Researcher: The target is an ANTAR domain-containing protein from an unclassified Terrabacter: MPERAVELATAFAAHAAATIATARKVEQLELAMVTRQEIGQAVGILMERHGLTAESAFTYLRRLSQNGNVKLRDLAEELRLTGRLPDDDRGPECPTASDRAEPGRE

The starting nanobody, numbered sequentially along its chain, is: QVQLVESGGGLVQAGGSLRLSCAASESIFSFKNIGWFRQAPGPEREFVATIIIEDDETYYRNSVKGRFTISRDNAKNTVYLQMNNMKPEDTAVYYCAAGNKDYPFSADTQDYWGQGTQVTVSS

A model of the two together, with the target as the first chain:
């Protein structure tokens, strides 16, 4: 009886360890996919707003990342969540006032 | 005060070429970016092309990439837009713009504007 109980406990422990390892790997893959999706969304925002090519939008984001020593995914997340990049000096939702001709605005 | 003066606009047939010039009243190195926007009939100026002065990197609107080339002459404080293989949809008033903000793709971030030069492409 003790030897069979030890074998069963060992088998359960092995299955639990494998399940935990698999869950951690799935989590790592999901995080990588989310990061890539966020960068793609940021590229798409720039393409839509300004008519840029995907290459130009990505190259600009990479330039900001390198020059500002900021992770590319953090720039992409900022653009997705706020609609702005760190180099965008437009004031935060200032009252529109709609003064003077404002060319290029939607 | 900073002044930007565009020249070189005019009438051209589809498939033809024009070169626009933008002369700045001071050194172009006082700007972070200098480039071109255009406004067709309608409410907005759209980005066309720009140079980032610090790195000499250039960016283009998708619809003009491969046909338009932006360049500069530092000695003359002048930026050029060479427009080749022009199409009727390129018809617009072209504006030179310069900014001291880093974001070059929006009209809202440009600090100085020229008066504009008309470009008309006949079919």
């Amino acid at each position: 009886m003790p030897e069979r109980a030890v074998e069963l406990a060992t088998a359960f422990a092995a299955h639990a360890a494998a399940t935990i390892a698999t869950a951690r790997k799935v989590e790592q893959l999901e995080l990588a996919m989310v990061t890539r999706q966020e960068i793609g969304q940021a590229v798409g925002i720039l393409m839509e707003r300004h008519g840029l090519t995907a290459e130009s939008a990505f190259t600009y984001l990479r330039r900001l990342s390198q020059n500002g020593n900021v992770k590319l995914r953090d720039l992409a997340e900022e653009l997705r969540l706020t609609g702005r990049l760190p180099d965008d000096d437009r004031g935060p939702e200032c009252p529109t006032a709609s003064d003077r001709a404002e060319p290029g605005r939607e | 005060q900073v002044q930007l003066v565009e020249s070189g606009g005019g009438l051209v047939q589809a498939g033809g070429s024009l070169r626009l010039s933008c002369a700045a009243s001071e050194s172009i190195f006082s700007f972070k970016n200098i480039g071109w926007f255009r406004q067709a009939p309608g409410p907005e100026r759209e980005f066309v092309a720009t140079i980032i002065i610090e790195d000499d990197e250039t960016y283009y609107r998708n619809s003009v990439k491969g046909r338009f080339t932006i360049s500069r002459d530092n000695a003359k404080n002048t930026v050029y837009l060479q427009m080749n293989n022009m199409k009727p949809e390129d018809t617009a008033v072209y504006y030179c713009a310069a900014g001291n903000k880093d974001y070059p793709f929006s009209a809202d971030t440009q600090d100085y504007w020229g008066q504009g030069t008309q470009v008309t492409v006949s079919s």

Modeller: Every structure and every change in binding described here is predicted, not measured.

Researcher: Is the F105N mutant a tighter or a looser binder than the starting design?

Modeller: Far looser, by prediction. The binder's Phe105, in CDR3, packs against target His50, Leu52 and Tyr60. The mutant has no reliable pose, but a small polar amide is probably a poor substitute for a ring on that largely hydrophobic patch. The starting design remains the incumbent.

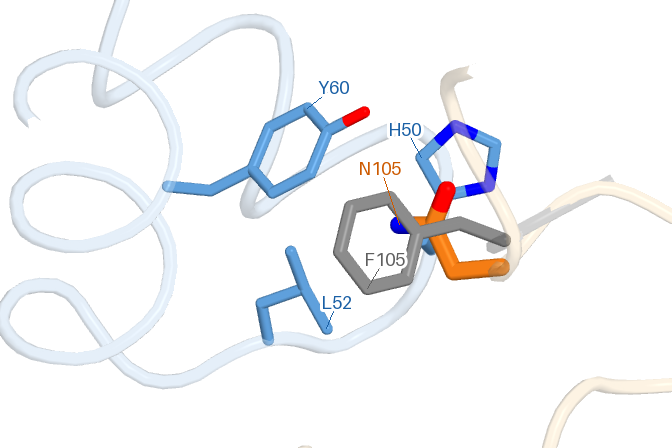
F105N laid onto the earlier pose, with the old side chain gray, the new one orange, and target His50, Leu52 and Tyr60 blue. In every panel, a dashed line is a polar contact in that particular model; the text goes by what most predictions agree on, which may be fewer bonds.

Researcher: Is binding worse or better with P104S?

Modeller: Worse, as modelled. Pro104 in the binder's CDR3 rests on target Tyr60. Serine offers less nonpolar surface and a more flexible backbone. Either could matter, though the mutant cannot be placed with confidence.

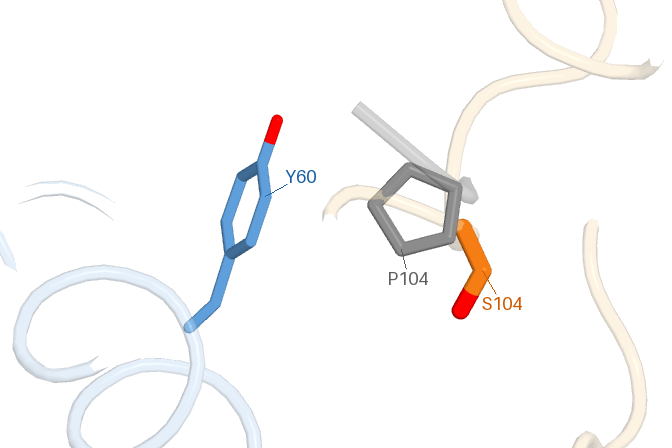
P104S beside target Tyr60.

Researcher: Would D102Y/S106G count as affinity-maturing?

Modeller: No, predicted affinity stays about flat, so the incumbent stands. CDR3 position 102 keeps its backbone hydrogen bond to target Tyr60, while its packing moves from target Asp87 to Asn67. Binder Ser106 has no steady contact, and glycine only grazes target His50. Binder Tyr103 gains a backbone hydrogen bond to target Tyr60, but binder Lys101 leaves target Asp89, so gains and losses may cancel.

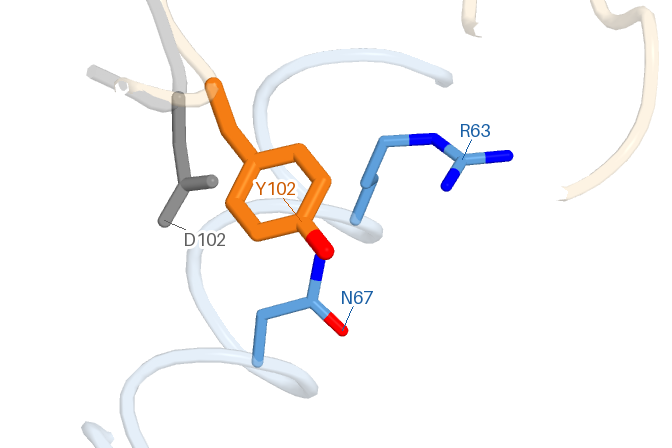
D102Y with target Arg63 and Asn67, the old binder laid onto the new pose.

Researcher: Is S106H an upgrade over the incumbent?

Modeller: No, it is a predicted downgrade. Since the binder's Ser106 has no steady partner, a lost contact is an unlikely explanation. Histidine may crowd the loop or disturb its shape, but there is no dependable pose to check.

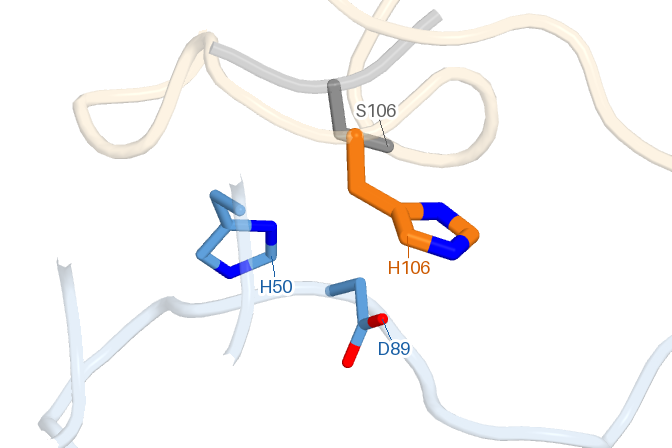
S106H with target His50 and Asp89.

Researcher: Assume Y103W/S106R is introduced. Is binding predicted to drop?

Modeller: Yes, it is predicted to drop. Tyr103 in CDR3 hydrogen-bonds to target His50 and packs against His50, Tyr60 and Leu85. Tryptophan is bulkier and lacks the hydroxyl, while arginine puts a long, charged side chain at 106. The pose is uncertain, and either replacement could be responsible.

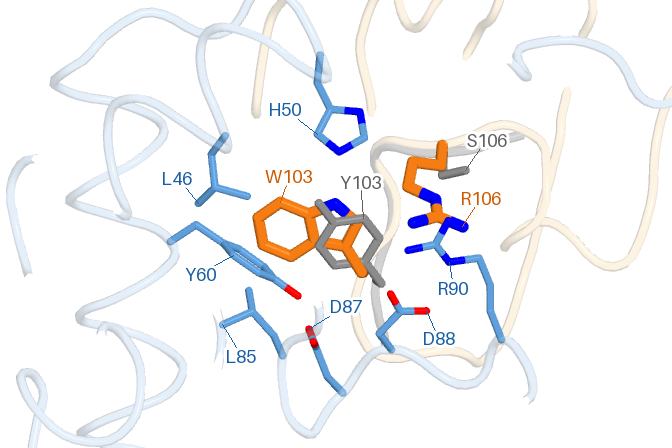
Y103W/S106R laid onto the earlier pose, with target residues including His50, Tyr60 and Leu85.

Researcher: What happens to affinity with I52L/D55L?

Modeller: Predicted affinity falls. In the binder's CDR2, Ile52 just brushes target Arg63, and Asp55 forms a salt bridge with it. Leucine cannot make that charge pair, which is a plausible cause, but no clear pose emerges and I52L may contribute.

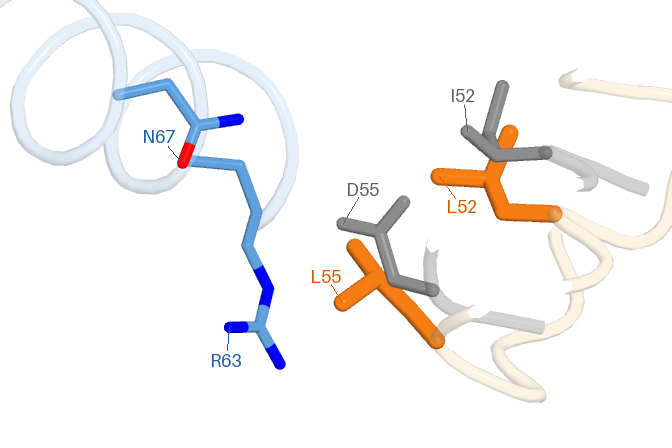
I52L/D55L with target Arg63 and Asn67.

Researcher: Is D55R tighter or looser than the incumbent?

Modeller: Looser, in the prediction. The binder's acidic partner for target Arg63 becomes another positive charge. The mutant's pose is unresolved, but this lone replacement suggests that the aspartate is useful here.

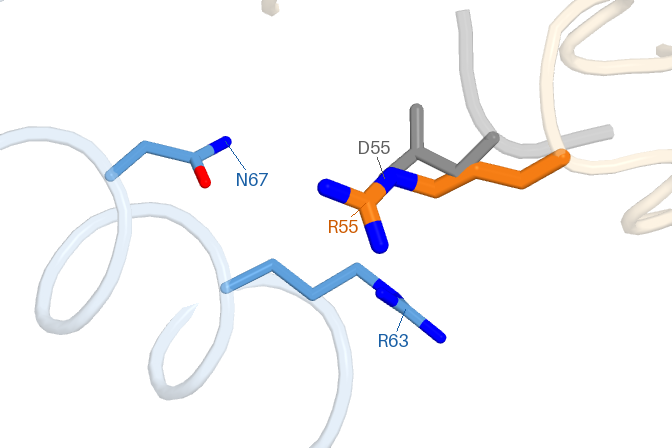
D55R with target Arg63 and Asn67.

Researcher: Does D55I/D102S make binding worse or better?

Modeller: Worse, as computed. Isoleucine removes the charge that binder Asp55 offers target Arg63. Serine shortens binder Asp102, which packs on target Asp87 and makes a backbone hydrogen bond to target Tyr60. Serine could in principle keep that bond, but without a trustworthy pose the two effects cannot be separated.

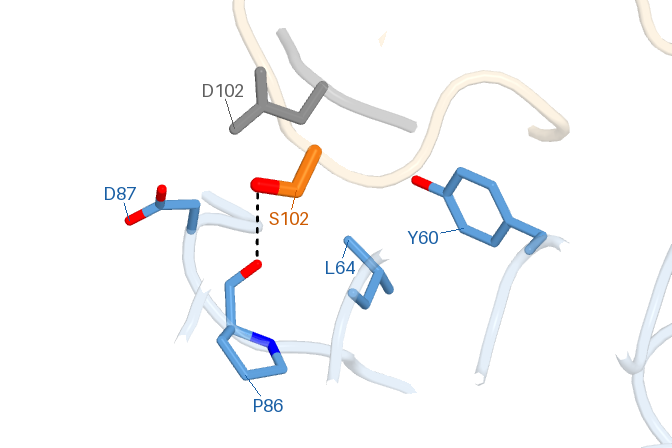
D102S with target Tyr60, Leu64, Pro86 and Asp87.

Researcher: Does Y59F mature affinity?

Modeller: No, modelled affinity is about level, and the tyrosine stays. Either ring at this CDR2 position packs against target Ser56, Thr59 and Tyr60, so the hydroxyl seems dispensable. Binder Tyr103 gains a backbone hydrogen bond to target Tyr60 without evident benefit.

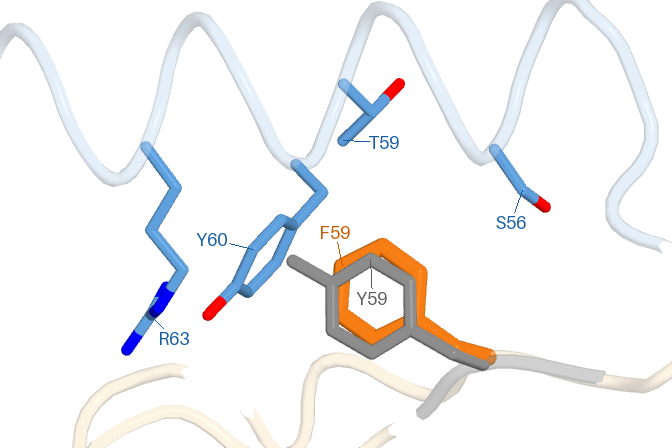
Y59F with target Ser56, Thr59, Tyr60 and Arg63.

Researcher: Is K101R an upgrade?

Modeller: No, it is predicted to be a sideways move, and is not kept. Lys101 in CDR3 packs on target Asp89. Arginine keeps that contact and adds a salt bridge, while binder Tyr103 reaches target Asp88. A charge pair on a target loop may gain little if it competes with water.

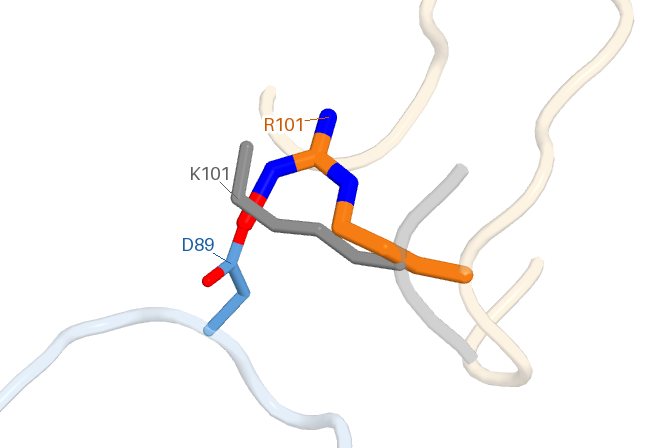
K101R beside target Asp89.

Researcher: Suppose A107V/D108S goes in. Is binding expected to drop?

Modeller: No, it is expected to rise, and this mutant becomes the incumbent. Neither alanine nor valine at CDR3 position 107 holds a steady target contact. Binder Asp108 grazes target Arg90, and serine grazes both Asp89 and Arg90. Binder Tyr103 also gains packing on target Asp88. Removing a negative charge near the target's acidic Asp87 to Asp89 stretch may help, or valine may steady CDR3. Neither is tested alone.

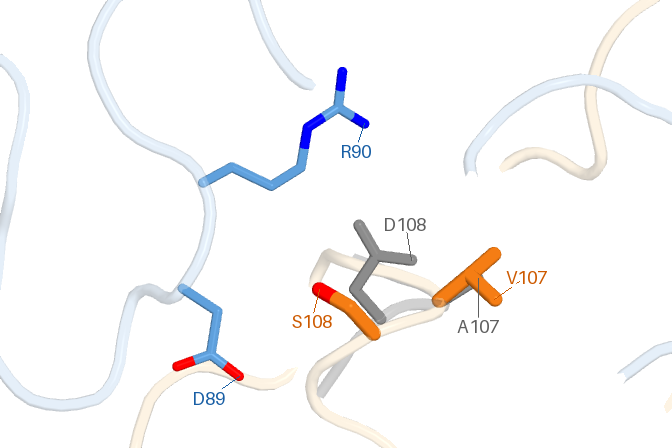
A107V/D108S with target Asp89 and Arg90, the old binder laid onto the new pose.

Researcher: What does E54D do to affinity?

Modeller: Computed affinity rises, so E54D joins A107V/D108S in the incumbent. Both glutamate and aspartate at this CDR2 position form a salt bridge with target Arg63, so the contacts do not explain the gain. The shorter side chain may give up less freedom on binding.

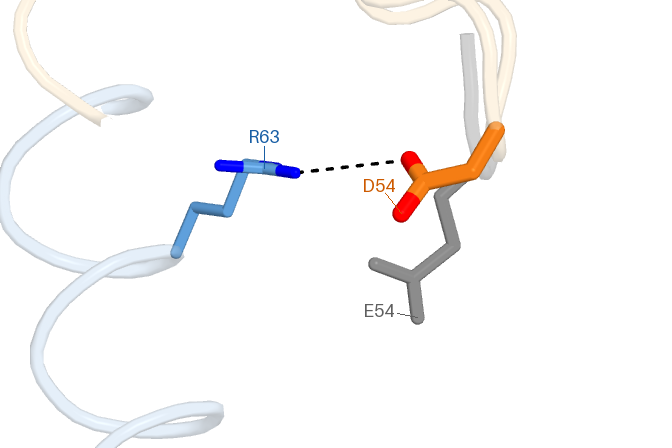
E54D beside target Arg63.

Researcher: Is D102R a tighter or a looser binder than this incumbent?

Modeller: Much looser, by prediction. Binder Asp102 now has a salt bridge with target Arg63 alongside its backbone bond to target Tyr60, though it also lies against the like-charged target Asp87. Arginine might suit Asp87, but could repel Arg63. No reliable pose confirms this. Since neutral tyrosine is tolerated in D102Y/S106G, the added positive charge may matter more than the missing acid.

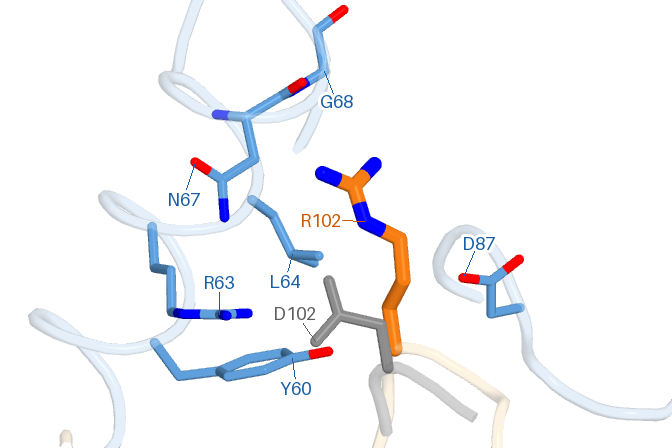
D102R with target residues including Tyr60, Arg63 and Asp87.

Researcher: Is binding worse or better with D55G/S108G?

Modeller: Far worse, as modelled. Binder Gly55 loses the salt bridge to target Arg63. Binder Ser108, which in the incumbent hydrogen-bonds to and packs on target Arg90, becomes a glycine that only skims Asp89. The pose shifts: binder Asp54 also leaves Arg63, and the binder's own Tyr60 loses backbone hydrogen bonds to target Thr53 and Ser56. Binder Glu57 pairs with Arg63 and Pro104 packs on target Tyr60, apparently without making up the loss.

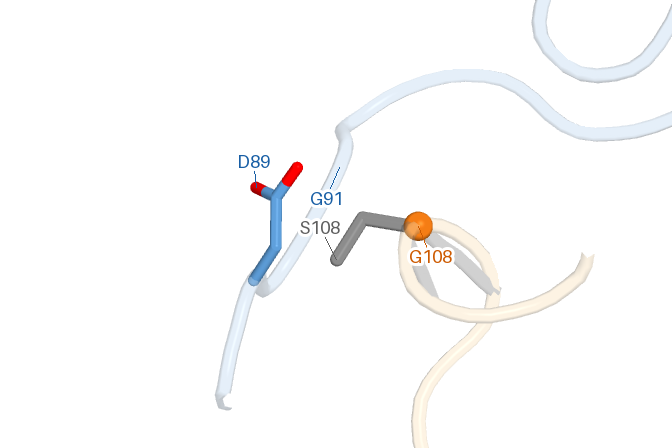
S108G with target Asp89 and Gly91, the old binder laid onto the new pose.

Researcher: Would D55A/Y103L be an affinity-maturing change?

Modeller: No, it sharply erodes predicted affinity. Binder Ala55 has no steady contact. Leucine at 103 still packs on target Tyr60, but loses the tyrosine's hydrogen bond to His50 and its packing on His50, Asp87 and Asp88. The pose again shifts, with the same losses at binder Tyr60 and gains at Glu57 and Pro104. Both replacements remove interactions, so both may cost something.

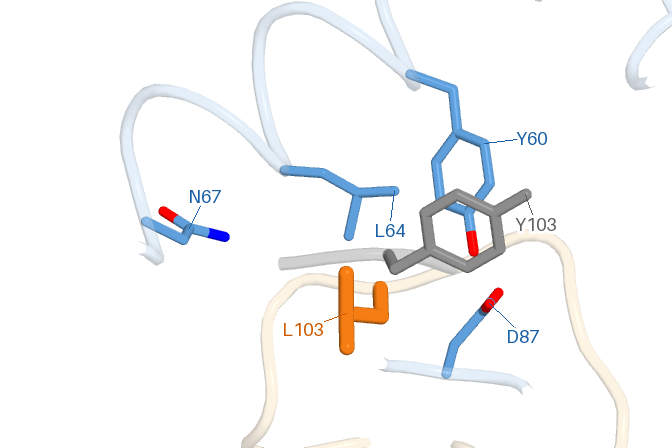
Y103L with target Tyr60, Leu64, Asn67 and Asp87, the old binder laid onto the new pose.

Researcher: Is K101G an upgrade over the incumbent?

Modeller: No, it is a large predicted downgrade, although neither the incumbent's Lys101 nor the glycine touches the target steadily. The losses appear elsewhere: salt bridges from binder Asp102 to target Arg63 and binder Lys65 to target Glu55, and the backbone bond from binder Tyr60 to target Thr53. Binder Pro104 gains packing on target Tyr60. Glycine may loosen CDR3 or remove a helpful positive charge, and both ideas fit arginine being tolerated.

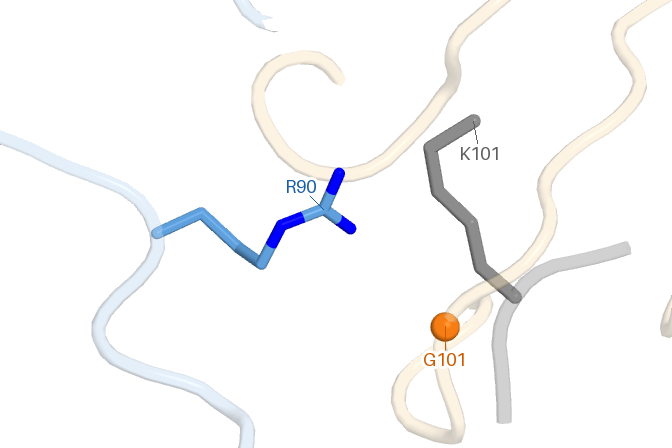
K101G with target Arg90.

Researcher: Assume I52F/S108G is introduced. Is binding predicted to drop?

Modeller: No, it is predicted to rise, and both replacements enter the incumbent. Binder Phe52 packs on target Arg63, as Ile52 does by this stage, and an aromatic face may suit the flat, charged end of arginine better. Gly108 trades the serine's hold on target Arg90 for a light touch on Asp89. Binder Glu57 gains a salt bridge with Arg63, and binder Asn62 and Pro104 gain packing on target Gly51 and Tyr60 respectively. Binder Asp102 loses its bridge, and binder Tyr60 its backbone bonds.

Several of these changes also occur in D55G/S108G, so they cannot explain the gain by themselves. That comparison points toward Phe52 and the retained Asp55, but isolates neither.

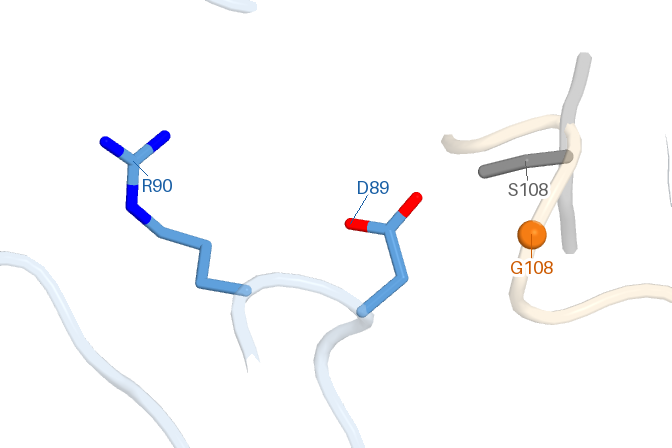
S108G with target Asp89 and Arg90.

Researcher: What happens to affinity with Y103V/S106D?

Modeller: It falls steeply in the prediction. Binder Val103 packs on target Tyr60 and Leu85 and makes a backbone bond to Tyr60, but loses His50, Asp87 and Asp88. Binder Ser106, now resting on target Asp89, becomes an acid close to target Asp88, where repulsion is likely. The pose shifts, taking framework Arg61 off target His50 and Gly51, and binder Thr109 off Asp88. New contacts from binder Lys65 to target Ser56 and binder Asp102 to target Leu64 do not seem to compensate.

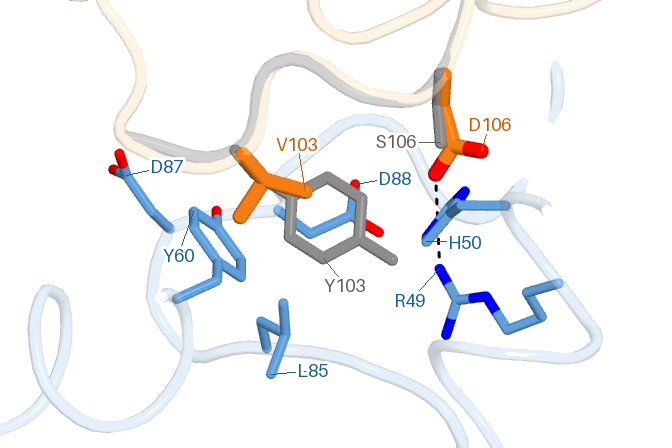
Y103V/S106D with target residues including His50, Tyr60 and Asp88, the old binder laid onto the new pose.

Researcher: Is D55Q/S106N tighter or looser than the incumbent?

Modeller: Far looser, as computed. Binder Gln55 offers target Arg63 a neutral hydrogen bond in place of the salt bridge. Binder Asn106 gives up packing on target Asp89 and only brushes His50, Asp88 and Arg90. Binder Asp102 regains its bridge to Arg63, which apparently is not enough. Lost charge at 55 and added bulk at 106 could both contribute.

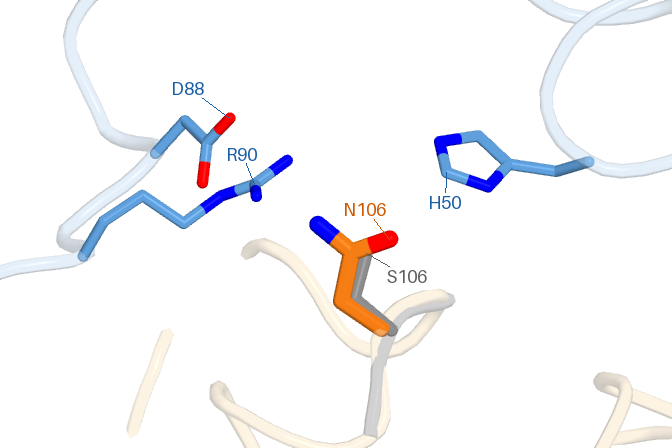
S106N with target His50, Asp88 and Arg90, the old binder laid onto the new pose.

Researcher: Which design comes out best overall?

Modeller: The one carrying I52F/E54D/A107V/D108G, with position 108 having passed through serine. It is predicted to bind far better than the start, with moderate confidence in the modelled interface. Its sequence is: QVQLVESGGGLVQAGGSLRLSCAASESIFSFKNIGWFRQAPGPEREFVATIFIDDDETYYRNSVKGRFTISRDNAKNTVYLQMNNMKPEDTAVYYCAAGNKDYPFSVGTQDYWGQGTQVTVSS

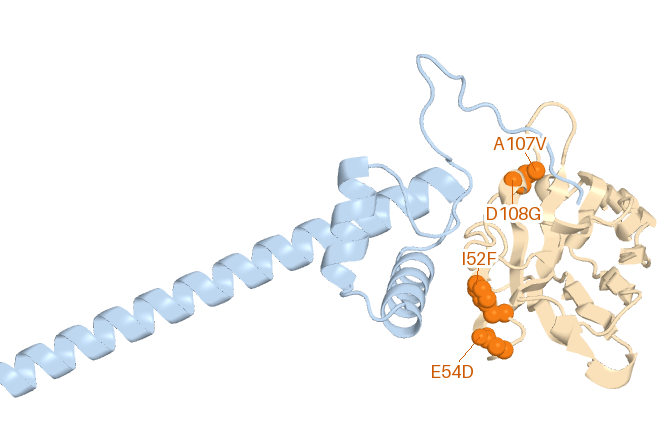
The final complex, with the target pale blue, the binder pale orange and the side chains that differ from the start as orange spheres.

Researcher: What does this target want from a binder?

Modeller: The predictions favor acids around the target's helical Arg63, supplied by binder Asp54, Asp55 and Glu57, with Phe52 packed alongside. Aspartate does better than glutamate at 54. Every mutant that replaces Asp55 fares worse, although only D55R tests that position alone.

They also favor rings against the target's His50, Leu52 and Tyr60 patch: binder Pro104, Phe105 and Tyr103, the last also hydrogen-bonding to His50. Replacements at 103 all fare worse, but always come with a second change. Binder position 59 takes either tyrosine or phenylalanine. Framework Phe47, Arg61, Asn62 and Lys65 contact the target between His50 and Glu55, though none is varied.

Near the target's acidic Asp87 to Asp89 loop, the predictions favor lysine or arginine at binder position 101, a small residue at 106, and Val107 together with a small neutral residue at 108. They argue against glycine at 101, larger side chains at 106, and arginine at 55 or 102, where it would lie close to the target's Arg63.